A minibinder for the rRNA (guanine-N1)-methyltransferase of Listeria aquatica

The starting design is a 90-residue minibinder with three helices and a strand, which lies alongside a strand of its target, an rRNA (guanine-N1)-methyltransferase from Listeria aquatica. All structures and effects on binding described here are computed predictions, not measurements.

Target sequence: MAFGFDLAKEGIRQAARDFSGITWGVADLANCPLQTGRVDVILNMLSPASYDEFSRLLSREGLLIKVIPEADYLQELRRFFYQDERQTYSNEAVANRFYEHFDVVYEKRITKQKTLQKDEQMDLLAMTPLGFQIPVEKKEAFLENGSDQITLDHRIIVGKKKAEA

Starting design: GRFLMRELLEIAREALRDLLKIMDSPETRRRLRGVLTFVDRLLSDDDAFEDFIRRADEAYYRDYGRDDDDDDDRYVAVIVAVNDDDDEDQ

The binder's first helix sets L8, I11, A15 and L19 against a largely hydrophobic target surface that includes M45, I65, V67 and I156. Alongside, binder E7, E10, E14 and D18 form salt bridges with the target's lysine patch of K108, K112 and K114. In the second helix, R31 pairs with target D40 and F38 rests on target W24. The binder strand makes backbone hydrogen bonds from A77, I79 and A81 to the target stretch between D40 and M45.

Step 1 makes the binder substitutions D70→E, V76→A and V78→I. Predicted affinity is about the same, so the starting design remains the running best. In a shifted pose, I78 adds a backbone hydrogen bond to target A27 and contacts with target N44 and S47, while A76 also meets that serine. Position 70 loses target P48, and the gains and losses may cancel.

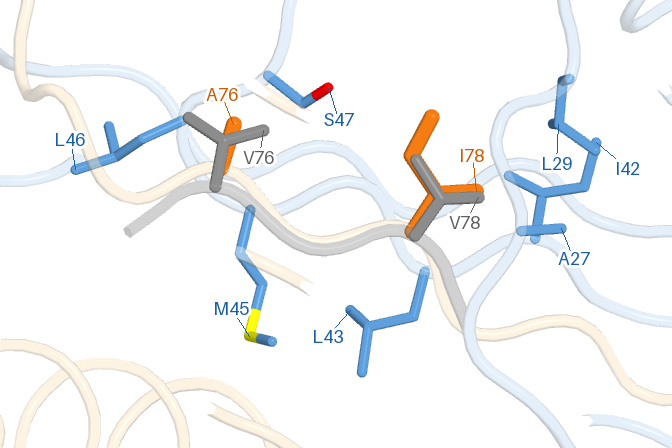
V78→I and V76→A near target A27, L29 and S47, with old side chains gray, new ones orange and target residues blue. In every panel, a dashed line is a polar contact in that particular model; the discussion ignores those that don't recur across predictions.

Step 2 tries E58→Y, D63→F and A77→Y, with little change in predicted affinity, and none is kept. Y77 retains the backbone bond to target M45 and adds side-chain contact with it. Neither Y58 nor F63 finds a steady partner, so these rings add little to the interface.

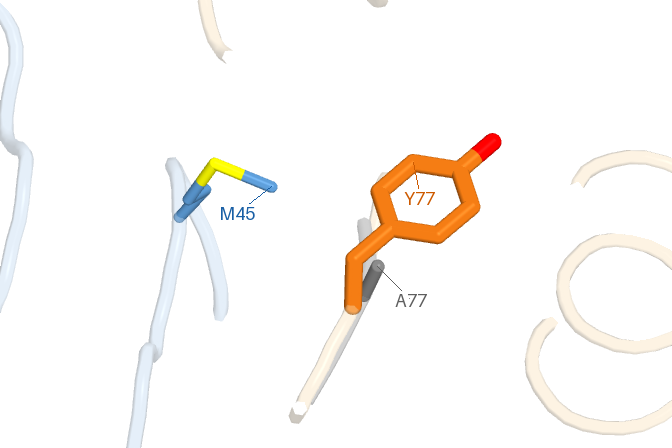
A77→Y beside target M45.

In step 3, E7→Q, R74→G and A81→M leave predicted affinity level and are set aside. Uncharged Q7 loses the salt bridges to target K112 and K114, suggesting that they are dispensable here. As the pose moves, M81 trades backbone bonds to target D40 and V41 for contact with target V39. Position 74 stays peripheral.

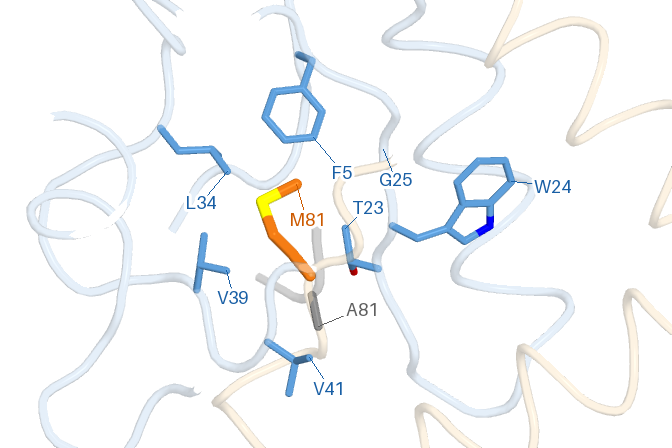
A81→M among target W24, V39 and V41.

Step 4 introduces D69→Y, V76→S and E88→Q. Predicted affinity hardly moves, and the running best stands. Binder D69 and V76 only graze the target, E88 has no steady contact, and none of the replacements finds one, although the pose shifts.

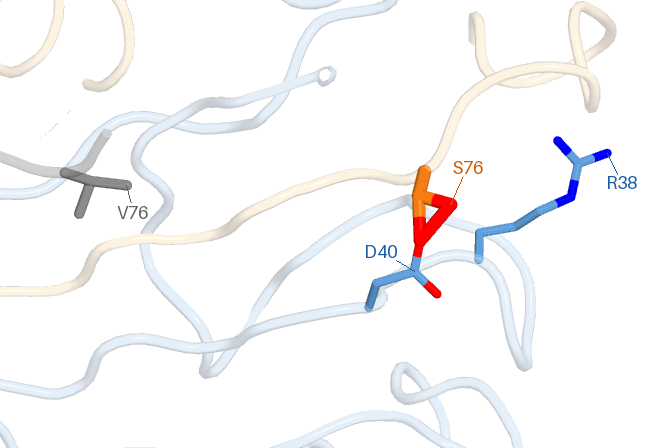
V76→S with target R38 and D40, the old binder laid onto the new pose.

Step 5 combines D18→E, L19→Q and A77→W, giving similar predicted affinity and no new running best. E18 still touches target Y106 but loses the hydrogen bond to it and the salt bridge to target K108. Q19 leaves target I65 and Y106 for L63, and W77 exchanges target M45 for V26 and S47. New contacts around target E61 may compensate for the losses.

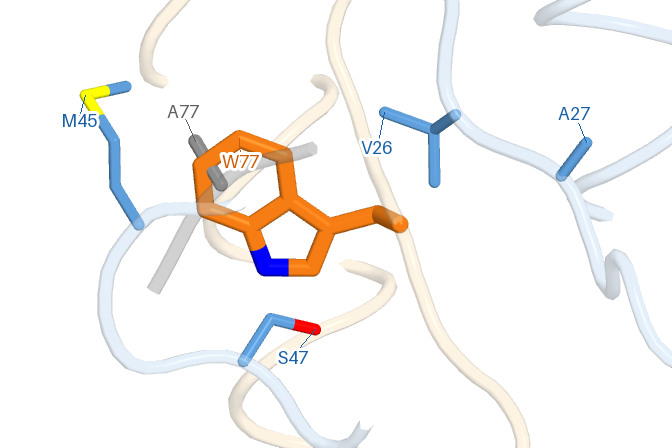
A77→W with target V26, M45 and S47, the old binder laid onto the new pose.

Step 6 makes D73→P, Y75→G and A81→R. Predicted affinity is higher, and this design becomes the running best. The pose shifts and the strand changes partners: position 81 now bonds through its backbone to target T23 instead of D40 and V41. G75 gives up the tyrosine's contact with target M127 and makes a backbone bond to target L46, while P73 loses a hydrogen bond to target Y73. Rigid proline and flexible glycine may help the loop lead into this new pairing, but no substitution can be credited alone.

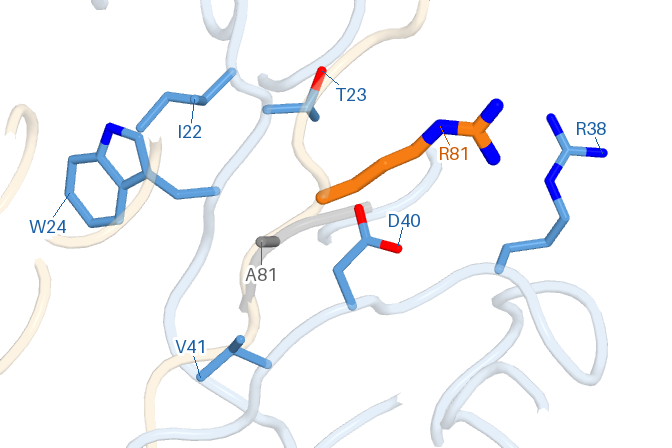
A81→R near target T23, R38, D40 and V41.

Step 7 tests F38→W, A56→N and D72→Y; predicted affinity is essentially unchanged, and they are dropped. Where aspartate makes only glancing contact, Y72 lies against target L46, P69, Y73 and Y89. W38 swaps target F19 for L43, and N56 settles against target V26. The contacts do not explain why this extra packing brings no benefit.

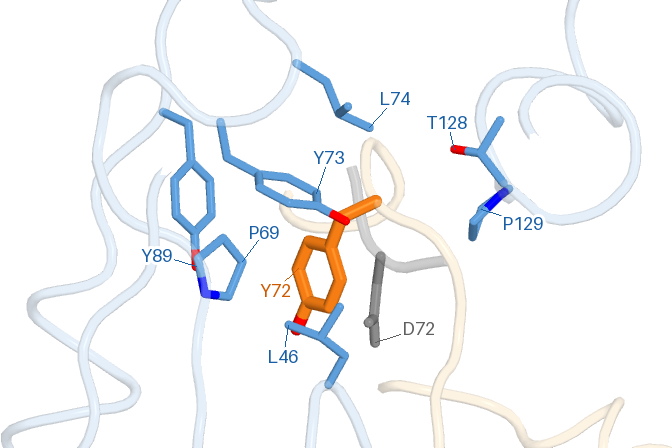
D72→Y among target L46, P69, Y73 and Y89.

With L9→R, V78→L and R81→L in step 8, predicted affinity is much lower, and the design is discarded. L78 and L81 keep their backbone bonds and add side-chain contacts, but R9 loses a light touch on target M45. The pose shifts, parting binder A15 from target Y106 and binder L16 from target I65. A charge beside the helix's hydrophobic face may be responsible, though the contacts do not clearly account for so large a drop.

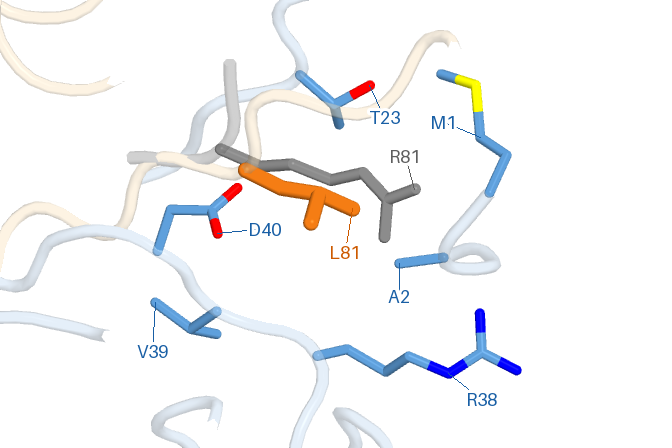
R81→L beside target T23, R38 and V39.

Step 9 brings R31→K, Y64→W and D69→R. Predicted affinity stays comparable, so the running best holds. K31 preserves the salt bridge to target D40, as expected when one positive side chain replaces another. W64 gains contact with target S47 and P48 to no evident advantage, and position 69 remains free.

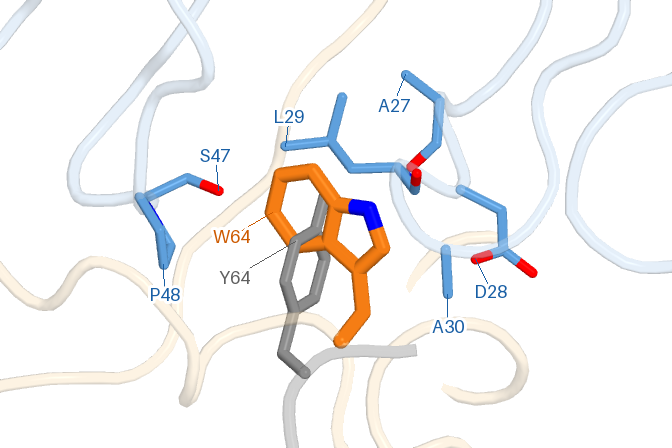
Y64→W near target S47 and P48.

Step 10 substitutes F3→I, D18→Q and R66→L, which give lower predicted affinity and are rejected. Binder F3 spans target K114, L116, E120 and L124, whereas the smaller isoleucine reaches only E120. Q18 loses the hydrogen bond to target Y106 and the salt bridge to target K108, and position 66 makes no steady contact either way. Step 5 tolerates the same losses at position 18, which points toward the missing aromatic ring, although removing the negative charge may also matter.

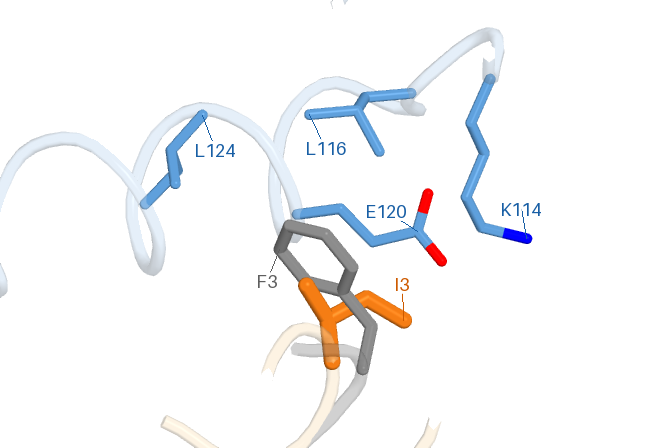
F3→I with target K114, L116, E120 and L124.

Step 11 tries A59→V, A77→T and D86→F. The result is higher predicted affinity, and all three carry forward. T77 keeps alanine's backbone bond to target A27, fits against target A27 and F54, and hydrogen bonds to target N44 and S47. With both a methyl and a hydroxyl, threonine seems suited to this partly polar site. V59 extends from target V26 to D28, and F86 finds target G21 and I22 where aspartate has no steady partner, so the gain may be shared.

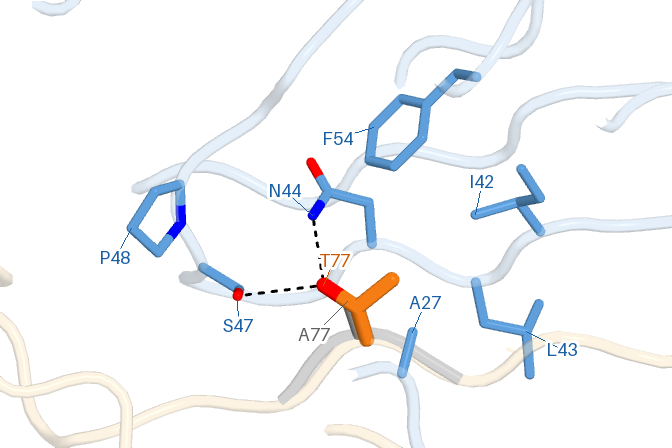
A77→T among target A27, N44, S47 and F54.

In step 12, I79→L, R81→P and N83→D lower predicted affinity and are not retained. Proline has no amide hydrogen to donate, and P81 loses the backbone bond to target T23. D83 loses all of asparagine's hydrogen bonds to target G21 and T23, and nearby binder F86 comes away too. L79 keeps its backbone bond to target G25 but leaves target F5. Together these changes suggest that the end of the strand peels off.

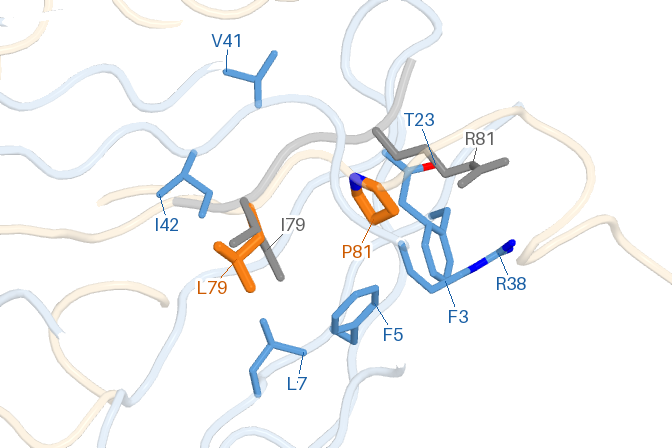
I79→L and R81→P near target F5, T23 and I42.

Step 13 makes A12→W, T28→N and T77→Y. Predicted affinity is far lower, leaving the running best in place. Y77 reaches target L29 and P48 but loses threonine's hydrogen bonds to target N44 and S47. W12 presses against target L43 and M45, which alanine scarcely reaches, and N28 loses a hydrogen bond to target E61. The pose shifts, breaking the bond from binder G75 to target L46. Tyrosine at 77 is tolerated in step 2, so any crowding probably reflects the newer strand pairing or the added tryptophan.

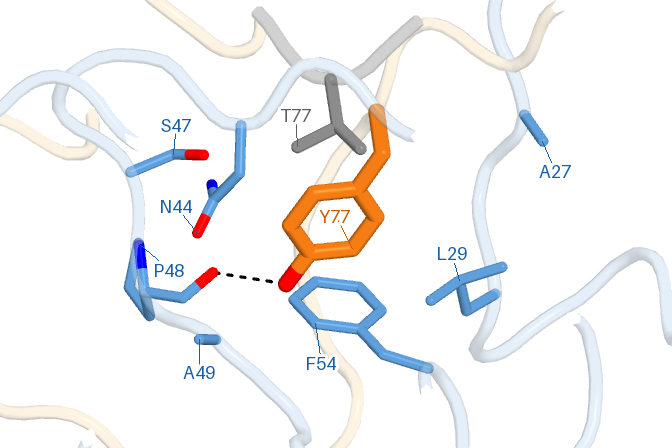
T77→Y among target L29, N44, S47, P48 and F54.

Step 14 introduces P73→I, G75→Y and R81→G; predicted affinity comes out lower, and none is adopted. I73 and Y75 add packing around target L46, while G81 loses arginine's contacts with target L7 and R38. Backbone bonds at 75 and 81 survive, but the pose moves and binder V78 no longer rests against target L43. A bulkier loop or a floppier strand could be the cause.

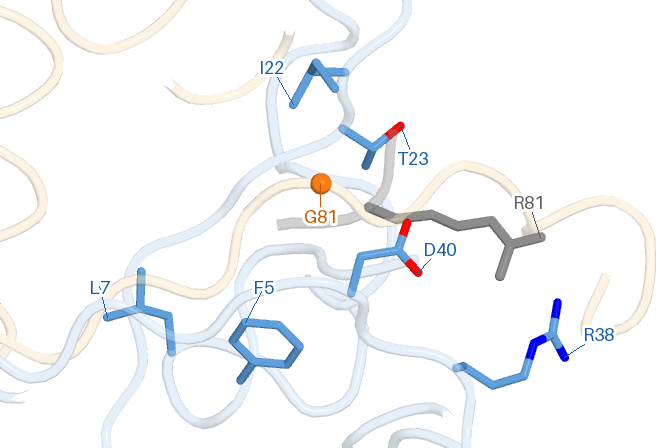
R81→G near target L7, T23 and R38.

After D70→S, R81→Q and D87→E in step 15, predicted affinity is much as before, and the running best is retained. Q81 keeps the backbone bond to target T23, shedding both arginine's packing and its like-charge approach to target R38. Arginine itself therefore seems unnecessary at this point. Positions 70 and 87 make fleeting contact at most.

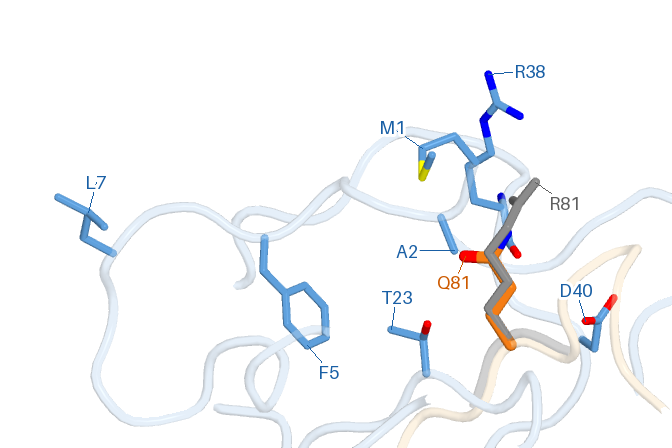
R81→Q near target L7, T23 and R38.

Step 16 combines L19→K, V76→L and V80→A. Predicted affinity is lower, so these are left behind. K19 exchanges target V158 for V105, and neighboring binder D18 loses its hold on target Y106. L76 and A80 keep their backbone bonds, with L76 moving from target V26 to M45 and A80 touching target W24. Since glutamine at 19 is tolerated in step 5, the cost may come from lysine's charge or from losing two strand-favoring valines.

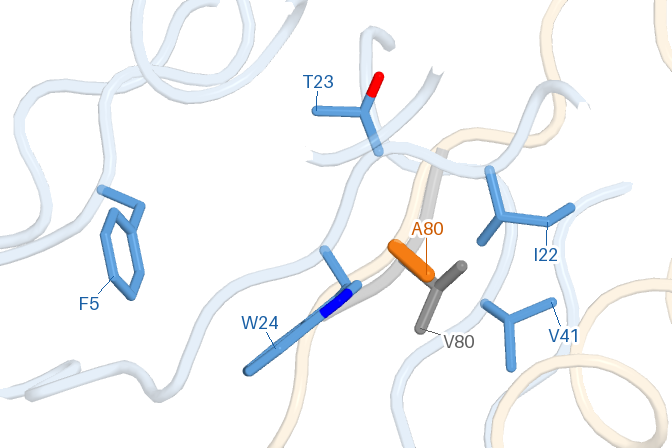
V80→A beside target W24 and V41.

Step 17 tests Y61→L, D70→N and Q90→Y, which make no appreciable difference to predicted affinity and are not kept. All lie at or beyond the interface's edge: N70 brushes target P48, Y90 loses a faint contact with target F19, and position 61 has no steady partner.

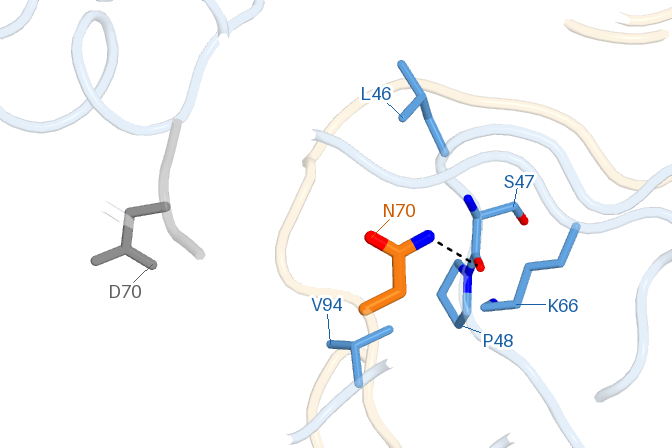
D70→N with target S47 and P48, the old binder laid onto the new pose.

The best design overall comes from step 11 and carries A59→V, D73→P, Y75→G, A77→T, A81→R and D86→F. Its predicted affinity is higher than that of the starting design, and its interface is modelled with confidence.

Final design: GRFLMRELLEIAREALRDLLKIMDSPETRRRLRGVLTFVDRLLSDDDAFEDFIRRADEVYYRDYGRDDDDDDPRGVTVIVRVNDDFDEDQ

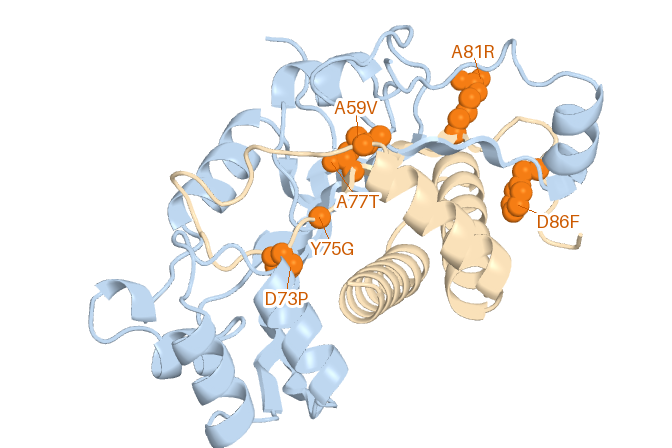
The whole final complex, with the target pale blue, the binder pale orange and side chains that differ from the start as orange spheres.

The predictions favor a binder that holds this target with both a helix and a paired strand. On the first helix, they favor an aromatic residue at 3 and hydrophobic residues at 8, 11, 16 and 19, bordered by acidic side chains facing the target's lysines. On the second, either arginine or lysine at 31 can pair with target D40.

Along binder positions 75 to 83, they favor continuous backbone hydrogen bonding, with proline at 73 and glycine at 75 leading in. The preferred strand has threonine at 77, β-branched hydrophobic residues around it and asparagine at 83, supported by valine at 59 and phenylalanine at 86. Arginine or glutamine serves at 81.

Because substitutions come in groups, the cautions are inferences. The predictions disfavor designs with positive charge at binder 9 or 19, large rings at 12 and 77 together, or proline or glycine at 81. Extra aromatic contact from loop positions 64 and 72 brings no predicted gain.